The starting design is a 116-residue nanobody, modelled with its framework sheet lying against a helix of the Lin1761 protein and the loops nearby.

Target sequence: MKNNNLSDARKEKGLTQQELAEKLQVRKSTVSNWETGYSSPGISTAIQTAIILDKDVSFLFGNKVQETHTRVRD

Starting design: QLQLVESGGGLVQAGGSLRLSCTASGSIYNMGWFRQGPGKEREFVAYIFRDTDITYYADSVKGRFTISRDNAKNTLYLQMNSLKSEDTAVYYCAADINADGDDFVWGKGTRVTVSS

The predicted pose of the binder on its target:
């Protein structure tokens, strides 16, 4: 499902998806997929995003930070 | 096979302090602490980036907990001050095997009980 907390926080910082992606060294499509709910970042990238957006990581990605991390393998 | 071993847990009175340690058996990148309290989901506590020493804390522990590491000993620490009953949990050390964060390894946990 859509991640409105992420998209709102990004917009509050005045960043386009492309600009946020550049800061994180990921593709724009990766940020777009996070915001549409298609995918979630791993814990290191989630924390970097939280630092950039000056938000709590659980606010941006919920209590599923561990689930995002563990989802890397089936 | 990489193993993470936590130590330093125990029973402590509210307002007290405790230091947790986590020693890794092999190469690690970024490291962090998570915890799971009774009847709760596991939650993030603190994280430290290997190359920059940038630290990041959950809002609930900011100002009370300090994460640090000793690369020579391959050891991560969590200094916990001003402990509250809400800090009662099993504390887990976790580490990224590489910079991408795709492979995350968990320790077995160490129990911290804060009595009022």
């Amino acid at each position: 499902m859509k991640n409105n907390n992420l998209s709102d926080a990004r917009k509050e910082k005045g960043l386009t998806q492309q600009e946020l992606a550049e800061k994180l060294q990921v593709r724009k499509s990766t940020v777009s997929n996070w915001e549409t709910g298609y995918s979630s970042p791993g814990i290191s990238t989630a924390i970097q995003t939280a630092i950039i957006l000056d938000k709590d990581v659980s606010f941006l990605f919920g209590n599923k930070v561990q689930e995002t991390h563990t989802r890397v393998r089936d | 096979q990489l193993q993470l071993v936590e130590s330093g847990g125990g029973l402590v009175q509210a307002g007290g302090s405790l230091r947790l340690s986590c020693t890794a058996s092999g190469s690690i990148y970024n490291m962090g602490w998570f915890r799971q309290g009774p009847g709760k989901e596991r939650e993030f506590v603190a994280y430290i980036f290997r190359d920059t020493d940038i630290t990041y804390y959950a809002d609930s522990v900011k100002g009370r907990f300090t994460i640090s590491r000793d690369n020579a000993k391959n050891t991560l620490y969590l200094q916990m001050n001003s402990l509250k009953s809400e800090d009662t949990a099993v504390y887990y050390c976790a580490a990224d095997i590489n910079a991408d964060g795709d492979d995350f390894v968990w320790g077995k946990g160490t129990r911290v009980t804060v009595s009022s």

Residues are numbered sequentially along each chain, not by an antibody scheme. Binder Phe34 and Phe104 meet target Ile43, while binder Phe44, Tyr47, Phe49 and Tyr56 surround target Ile47. Binder Asn30 hydrogen-bonds to target Ser44, and the backbone of binder Asp59 bonds to target Asp56, although this brings like charges together. Every structure and binding effect described here is computed rather than measured.

## Mutant 1: positions 96 and 99

The mutations p.Asp96Ala and p.Ala99Arg lie in CDR3, the binder's third hypervariable loop. Asp96 grazes target Ile43 and Ser44, and Ala99 grazes Ser44. Predicted affinity increases greatly over the starting design, and both mutations are kept.

Neither new residue holds a lasting contact, but binder Tyr47 gains a hydrogen bond to target Ser44. Removing a carboxylate beside a hydrophobic patch may help, though the two effects cannot be separated.

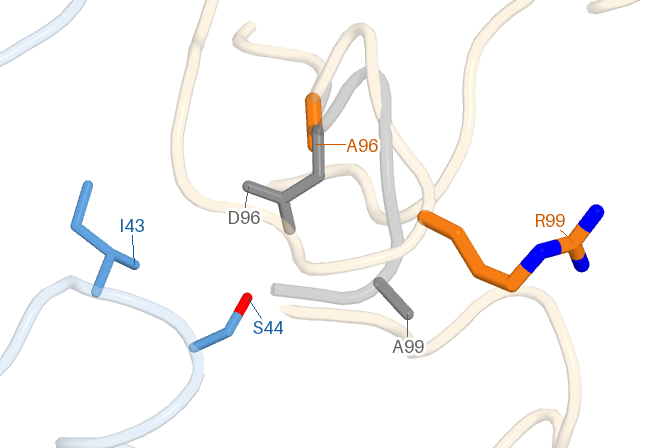
The mutations p.Asp96Ala and p.Ala99Arg, with old side chains gray, new ones orange, and target Ile43 and Ser44 blue. Each close-up shows one of several predicted models, with close polar atoms joined by dashes; a bond that most other predictions lack is treated as absent in the text.

## Mutant 2: positions 101 and 103

In p.Gly101Ser and p.Asp103His, the old residues lightly brush target Ser44 and His69, respectively. The pair comes out behind the best design so far in the prediction.

His103 rests against target Val72, while Ser101 finds no stable partner. The loop may miss glycine's flexibility, but either mutation could be responsible.

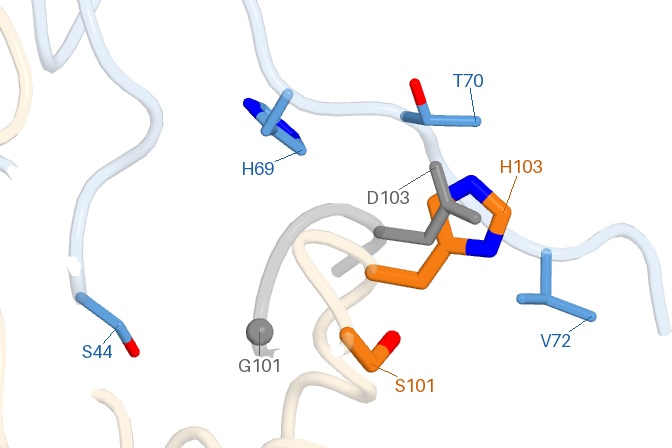
The mutations p.Gly101Ser and p.Asp103His, with target Ser44, His69, Thr70 and Val72.

## Mutant 3: positions 101 and 103

The same residues, at the fringes of target Ser44 and His69, now undergo p.Gly101Asp and p.Asp103Leu. Predicted affinity is essentially unchanged, and neither is carried forward.

Asp101 lies against target Gly42 and Ser44, hydrogen-bonding to Ser44 and to the backbone from Ile43 to Thr45. Leu103 stays free of the target. A carboxylate suits the exposed amides at the start of a helix, so desolvation costs or the loss of Asp103 may cancel a gain.

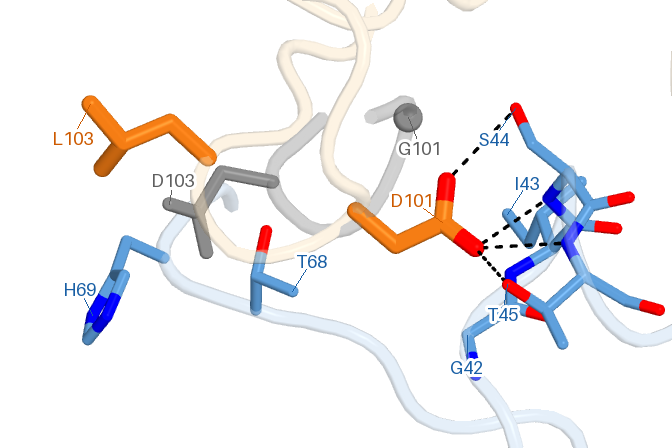
The mutations p.Gly101Asp and p.Asp103Leu, with the old binder laid onto the new pose, beside target Gly42 to Thr45, Thr68 and His69.

## Mutant 4: position 105

The mutation p.Val105Ile enlarges a residue that has no regular contact with the target. The mutant scores level with the best design so far, and valine stays. Isoleucine is equally unengaged, which probably explains the indifference.

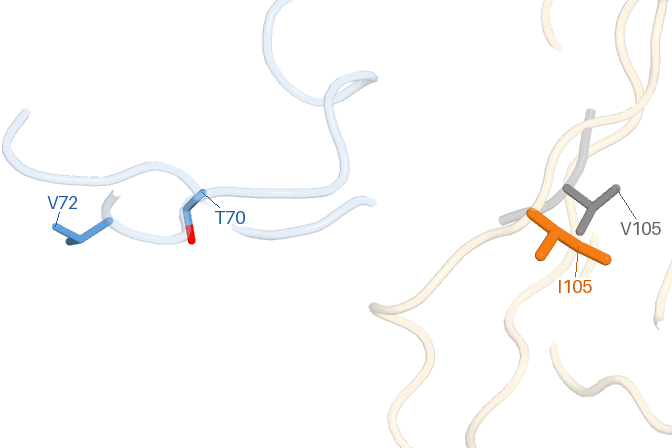
The mutation p.Val105Ile, with target Thr70 and Val72.

## Mutant 5: position 104

With p.Phe104Val, a ring resting on target Ile43 gives way to a small branched side chain. This mutant comes out ahead in the prediction and becomes the best design so far.

Val104 only skims target Ile43, Glu67 and Thr68. However, new main-chain hydrogen bonds join binder Asp100 to target Thr45 and binder Gly101 to target Ile43. The smaller residue plausibly lets CDR3 settle against the start of the helix.

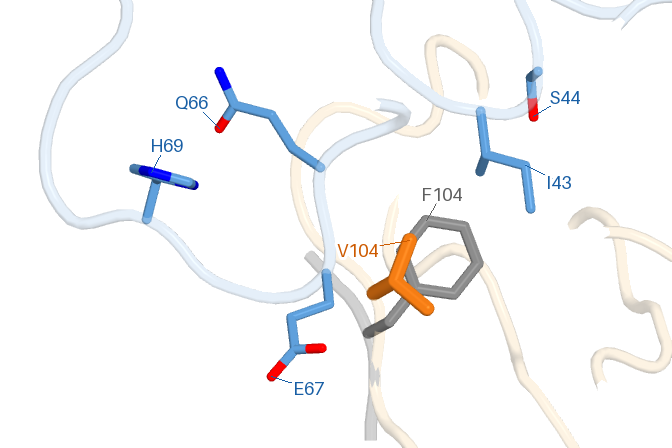
The mutation p.Phe104Val, with target Ile43, Ser44, Gln66, Glu67 and His69.

## Mutant 6: positions 100 and 104

Here p.Asp100Tyr accompanies the reversion p.Val104Phe. Asp100 shares a main-chain bond with target Thr45, and Val104 skims target Ile43, Glu67 and Thr68. Predicted affinity decreases sharply.

Phe104 returns to target Ile43, and the Tyr100 backbone bonds to target Ser44 and Thr45. Restoring the ring probably undoes the preceding gain; the tyrosine's share is uncertain.

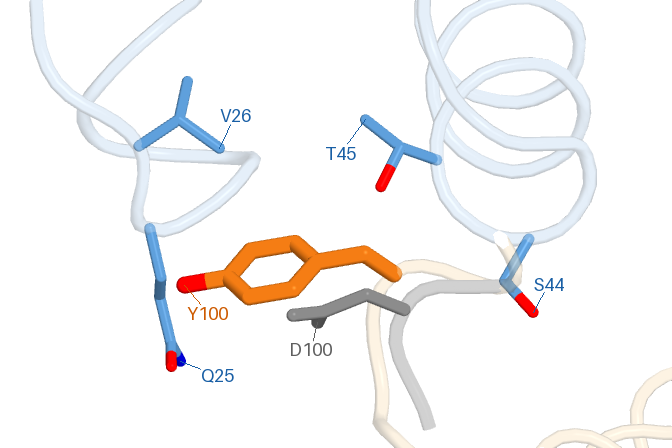
The mutation p.Asp100Tyr, with target Gln25, Val26, Ser44 and Thr45.

## Mutant 7: position 56

The mutation p.Tyr56Trp replaces a residue that nestles among target Ile47, Ala50, Ile51 and Val57 and hydrogen-bonds to the backbone of Lys55 and Val57. The mutant scores far below the best design so far.

It cannot be placed reliably on the target, so its contacts are unknown. Tryptophan is bulkier and lacks the hydroxyl, and likely fails to reproduce tyrosine's fit.

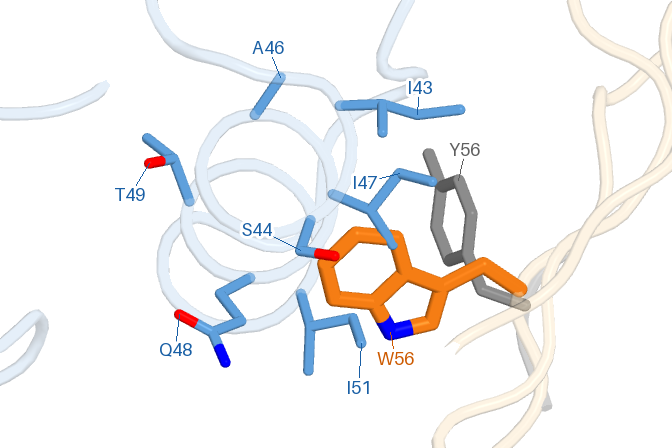
The p.Tyr56Trp mutant laid onto the earlier pose, with target residues including Ile47 and Ile51.

## Mutant 8: position 101

In p.Gly101Tyr, a ring is added where the binder's main chain bonds to that of target Ile43. The prediction puts this mutant behind.

Tyr101 makes no persistent contact, and binder Asp100 loses its bond to target Thr45. Binder Asp102 instead meets target Gly42 and bonds to the backbone of Ile43 and Ser44. The bulk seems to force a less favorable loop arrangement.

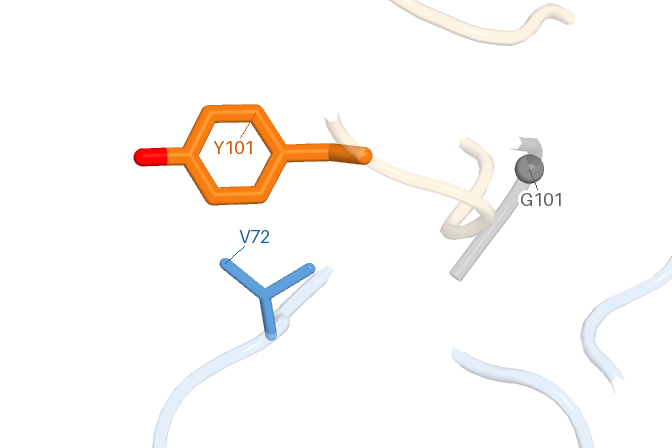
The mutation p.Gly101Tyr, with the old binder laid onto the new pose, and target Val72.

## Mutant 9: position 97

The mutation p.Ile97Leu moves a branch point in a CDR3 residue with no settled target partner. Predicted affinity increases, and leucine is carried forward.

Leu97 has no such partner either, so its contacts do not explain the gain. An effect on loop shape is possible.

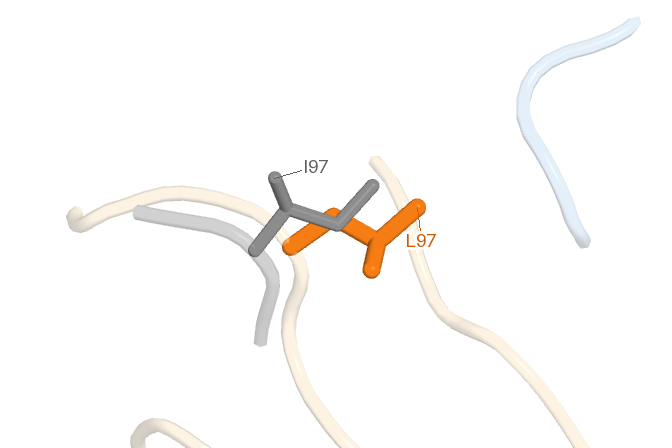
The mutation p.Ile97Leu, with no target residue near enough to draw.

## Mutant 10: positions 50 and 100

This mutant combines p.Arg50Lys with p.Asp100Tyr. Arg50 does not engage the target, whereas Asp100 by now hydrogen-bonds along the target backbone from Gly42 to Thr45 and to the Thr45 side chain. The combination scores below the best design so far.

Lys50 remains unengaged. Tyr100 keeps bonds to target Ser44 and Thr45, but not Gly42 or Ile43. That loss may outweigh new bonds from binder Glu41 to target Asn63 and from binder Arg99 to the backbone of target Gln25.

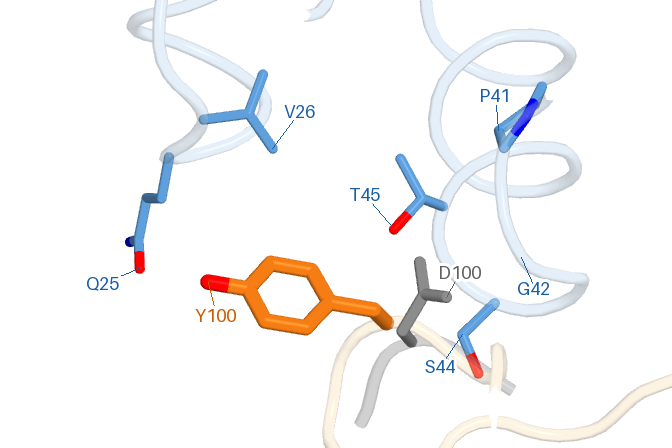
The mutation p.Asp100Tyr, with target residues including Gln25, Gly42, Ser44 and Thr45.

## Mutant 11: position 47

The mutation p.Tyr47Arg exchanges a ring that covers target Ile43, Ser44 and Ile47 and hydrogen-bonds to Ser44. A large decrease in predicted affinity follows.

No trustworthy arrangement of the complex emerges. Presumably a flexible, charged side chain is costly to bury against these isoleucines.

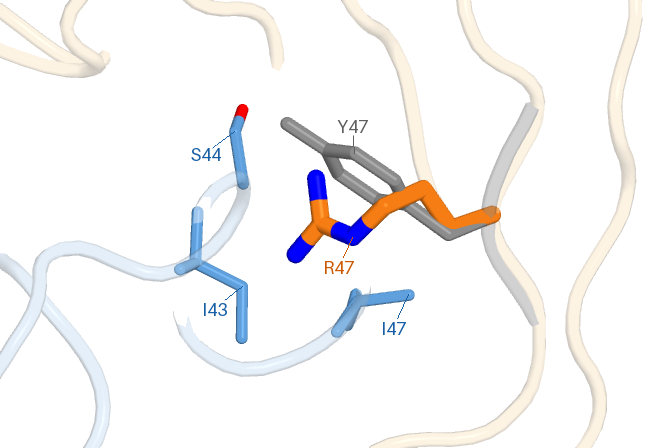
The p.Tyr47Arg mutant laid onto the earlier pose, with target Ile43, Ser44 and Ile47.

## Mutant 12: position 102

With p.Asp102Glu, an acid in faint contact with target Gly42, Ile43, Gln66, Glu67 and His69 grows by a methylene. The mutant comes out behind in the prediction.

The Glu102 backbone gains a hydrogen bond to target Thr68, so the contacts offer no clear reason for the decline.

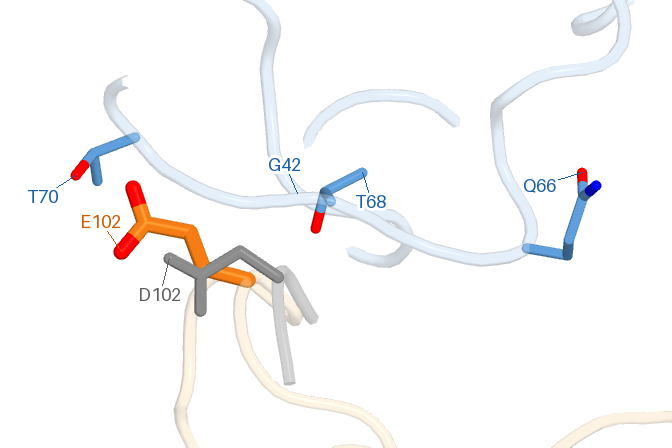
The mutation p.Asp102Glu, with target Gly42, Gln66, Thr68 and Thr70.

## Mutant 13: positions 53 and 100

Here p.Asp53Gly, at a position without lasting target contact, joins p.Asp100Tyr, at the residue bonded to target Gly42 through Thr45. Predicted affinity decreases.

Gly53 remains uninvolved, and Tyr100 again bonds only to target Ser44 and Thr45, while binder Glu41 and Arg42 gain bonds to target Asn63. Every mutant carrying Tyr100 falls behind, suggesting that aspartate fits better, although this mutation is never tested alone.

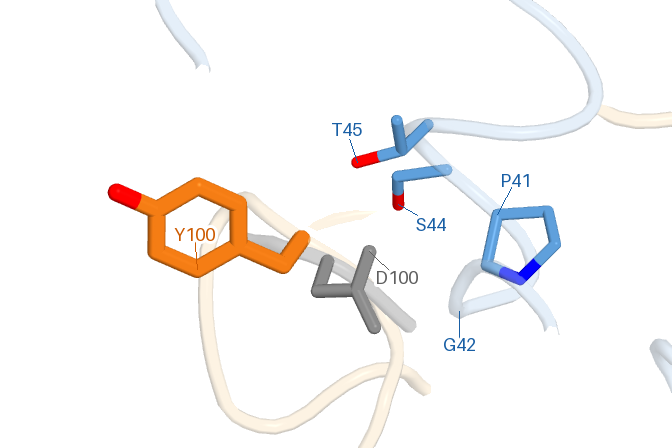
The mutation p.Asp100Tyr, with target Pro41, Gly42, Ser44 and Thr45.

## Mutant 14: position 103

The mutation p.Asp103Glu lengthens a residue that just reaches target Thr68. The prediction shows no appreciable change, and aspartate stays. Glu103 forms no durable contact, consistent with a peripheral position.

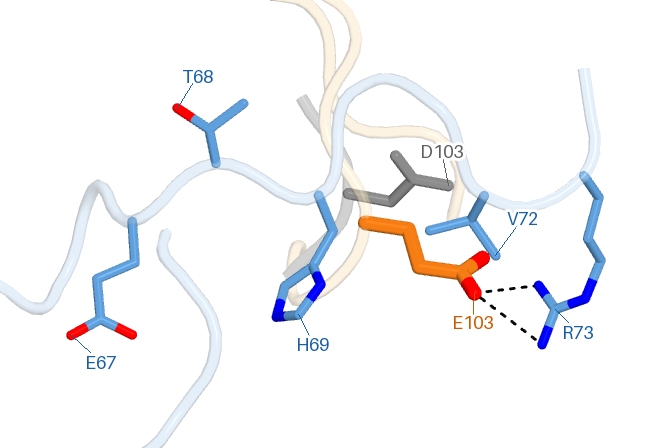
The mutation p.Asp103Glu, with target Glu67, Thr68, His69, Val72 and Arg73.

## Mutant 15: position 101

Now p.Gly101Asp is made alone, at a glycine whose main chain bonds to target Ile43. It scores below the best design so far.

Asp101 sits against target Gly42, Ile43 and Ser44 and bonds to the backbone of the latter two, but binder Asp100 loses its bonds to that same stretch. The aspartates appear to compete for one site. This could explain the neutral result of mutant 3, made before Asp100 held that site.

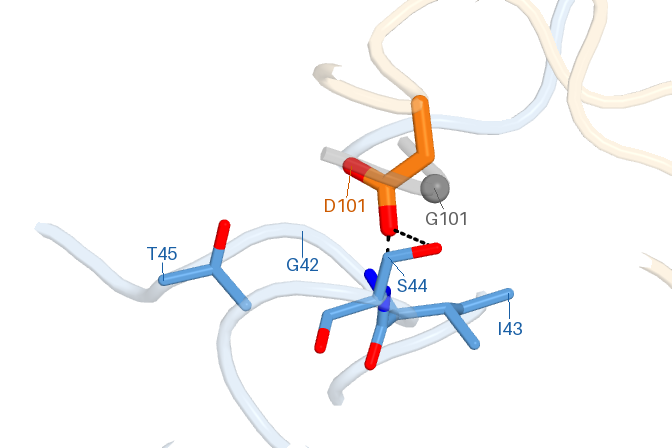
The mutation p.Gly101Asp, with target Gly42, Ile43, Ser44 and Thr45.

## Mutant 16: positions 56 and 101

The mutations p.Tyr56Thr and p.Gly101Ala alter the ring lodged among target Ile47, Ala50, Ile51 and Val57 and the glycine bonded to target Ile43. This mutant comes out far behind in the prediction.

Thr56 reaches only target Ile51, without tyrosine's hydrogen bonds, and Ala101 merely brushes target Ser44. The binder shifts: its Asn30 and Phe49 leave target Ser44, Phe49 meets target Ile51, and its Asp102 replaces Asp100 at target Gly42. Losing the tyrosine anchor is a likely cause, though alanine may contribute.

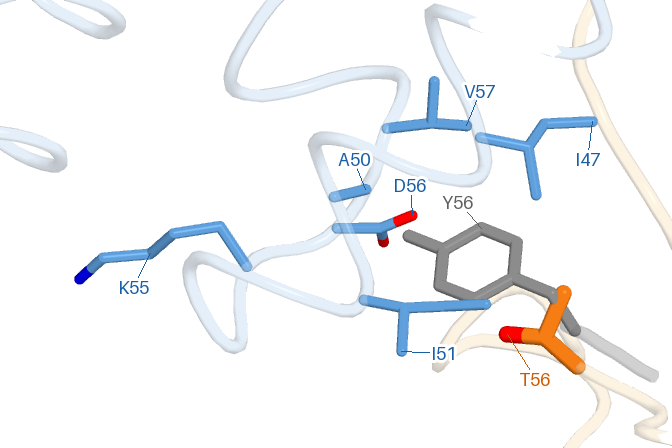
The mutation p.Tyr56Thr, with target Ile47, Ala50, Ile51 and Lys55 to Val57.

## The resulting design

The best design overall is mutant 9, which carries p.Asp96Ala, p.Ile97Leu, p.Ala99Arg and p.Phe104Val. Its predicted affinity is far above that of the starting design, and its interface is modelled with confidence.

Final sequence: QLQLVESGGGLVQAGGSLRLSCTASGSIYNMGWFRQGPGKEREFVAYIFRDTDITYYADSVKGRFTISRDNAKNTLYLQMNSLKSEDTAVYYCAAALNRDGDDVVWGKGTRVTVSS

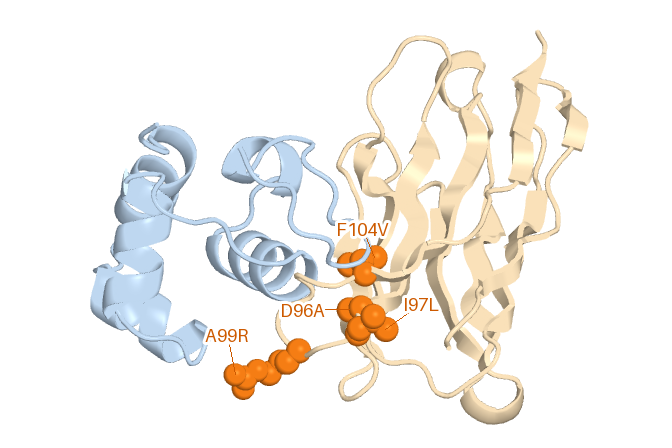
The whole final complex, with the target pale blue, the binder pale orange and the mutated side chains as orange spheres.

## What the target wants

The predictions favor an aromatic face over target Ile43, Ile47 and their hydrophobic neighbors, supplied by binder Phe34, Phe44, Tyr47, Phe49 and Tyr56. The tyrosines combine packing with hydrogen bonding; arginine at 47 and tryptophan at 56 fare very poorly, as does the double mutant with threonine at 56.

At the start of the target helix, Gly42 to Thr45, they favor a closely fitting CDR3 with aspartate at 100, glycine at 101 and valine rather than phenylalanine at 104. Binder Leu97 and the pairing of Ala96 with Arg99 appear to help indirectly, while positions 103 and 105 tolerate conservative changes. The predictions argue against bulky rings in this part of the loop, glutamate at 102, and a second aspartate competing with binder Asp100.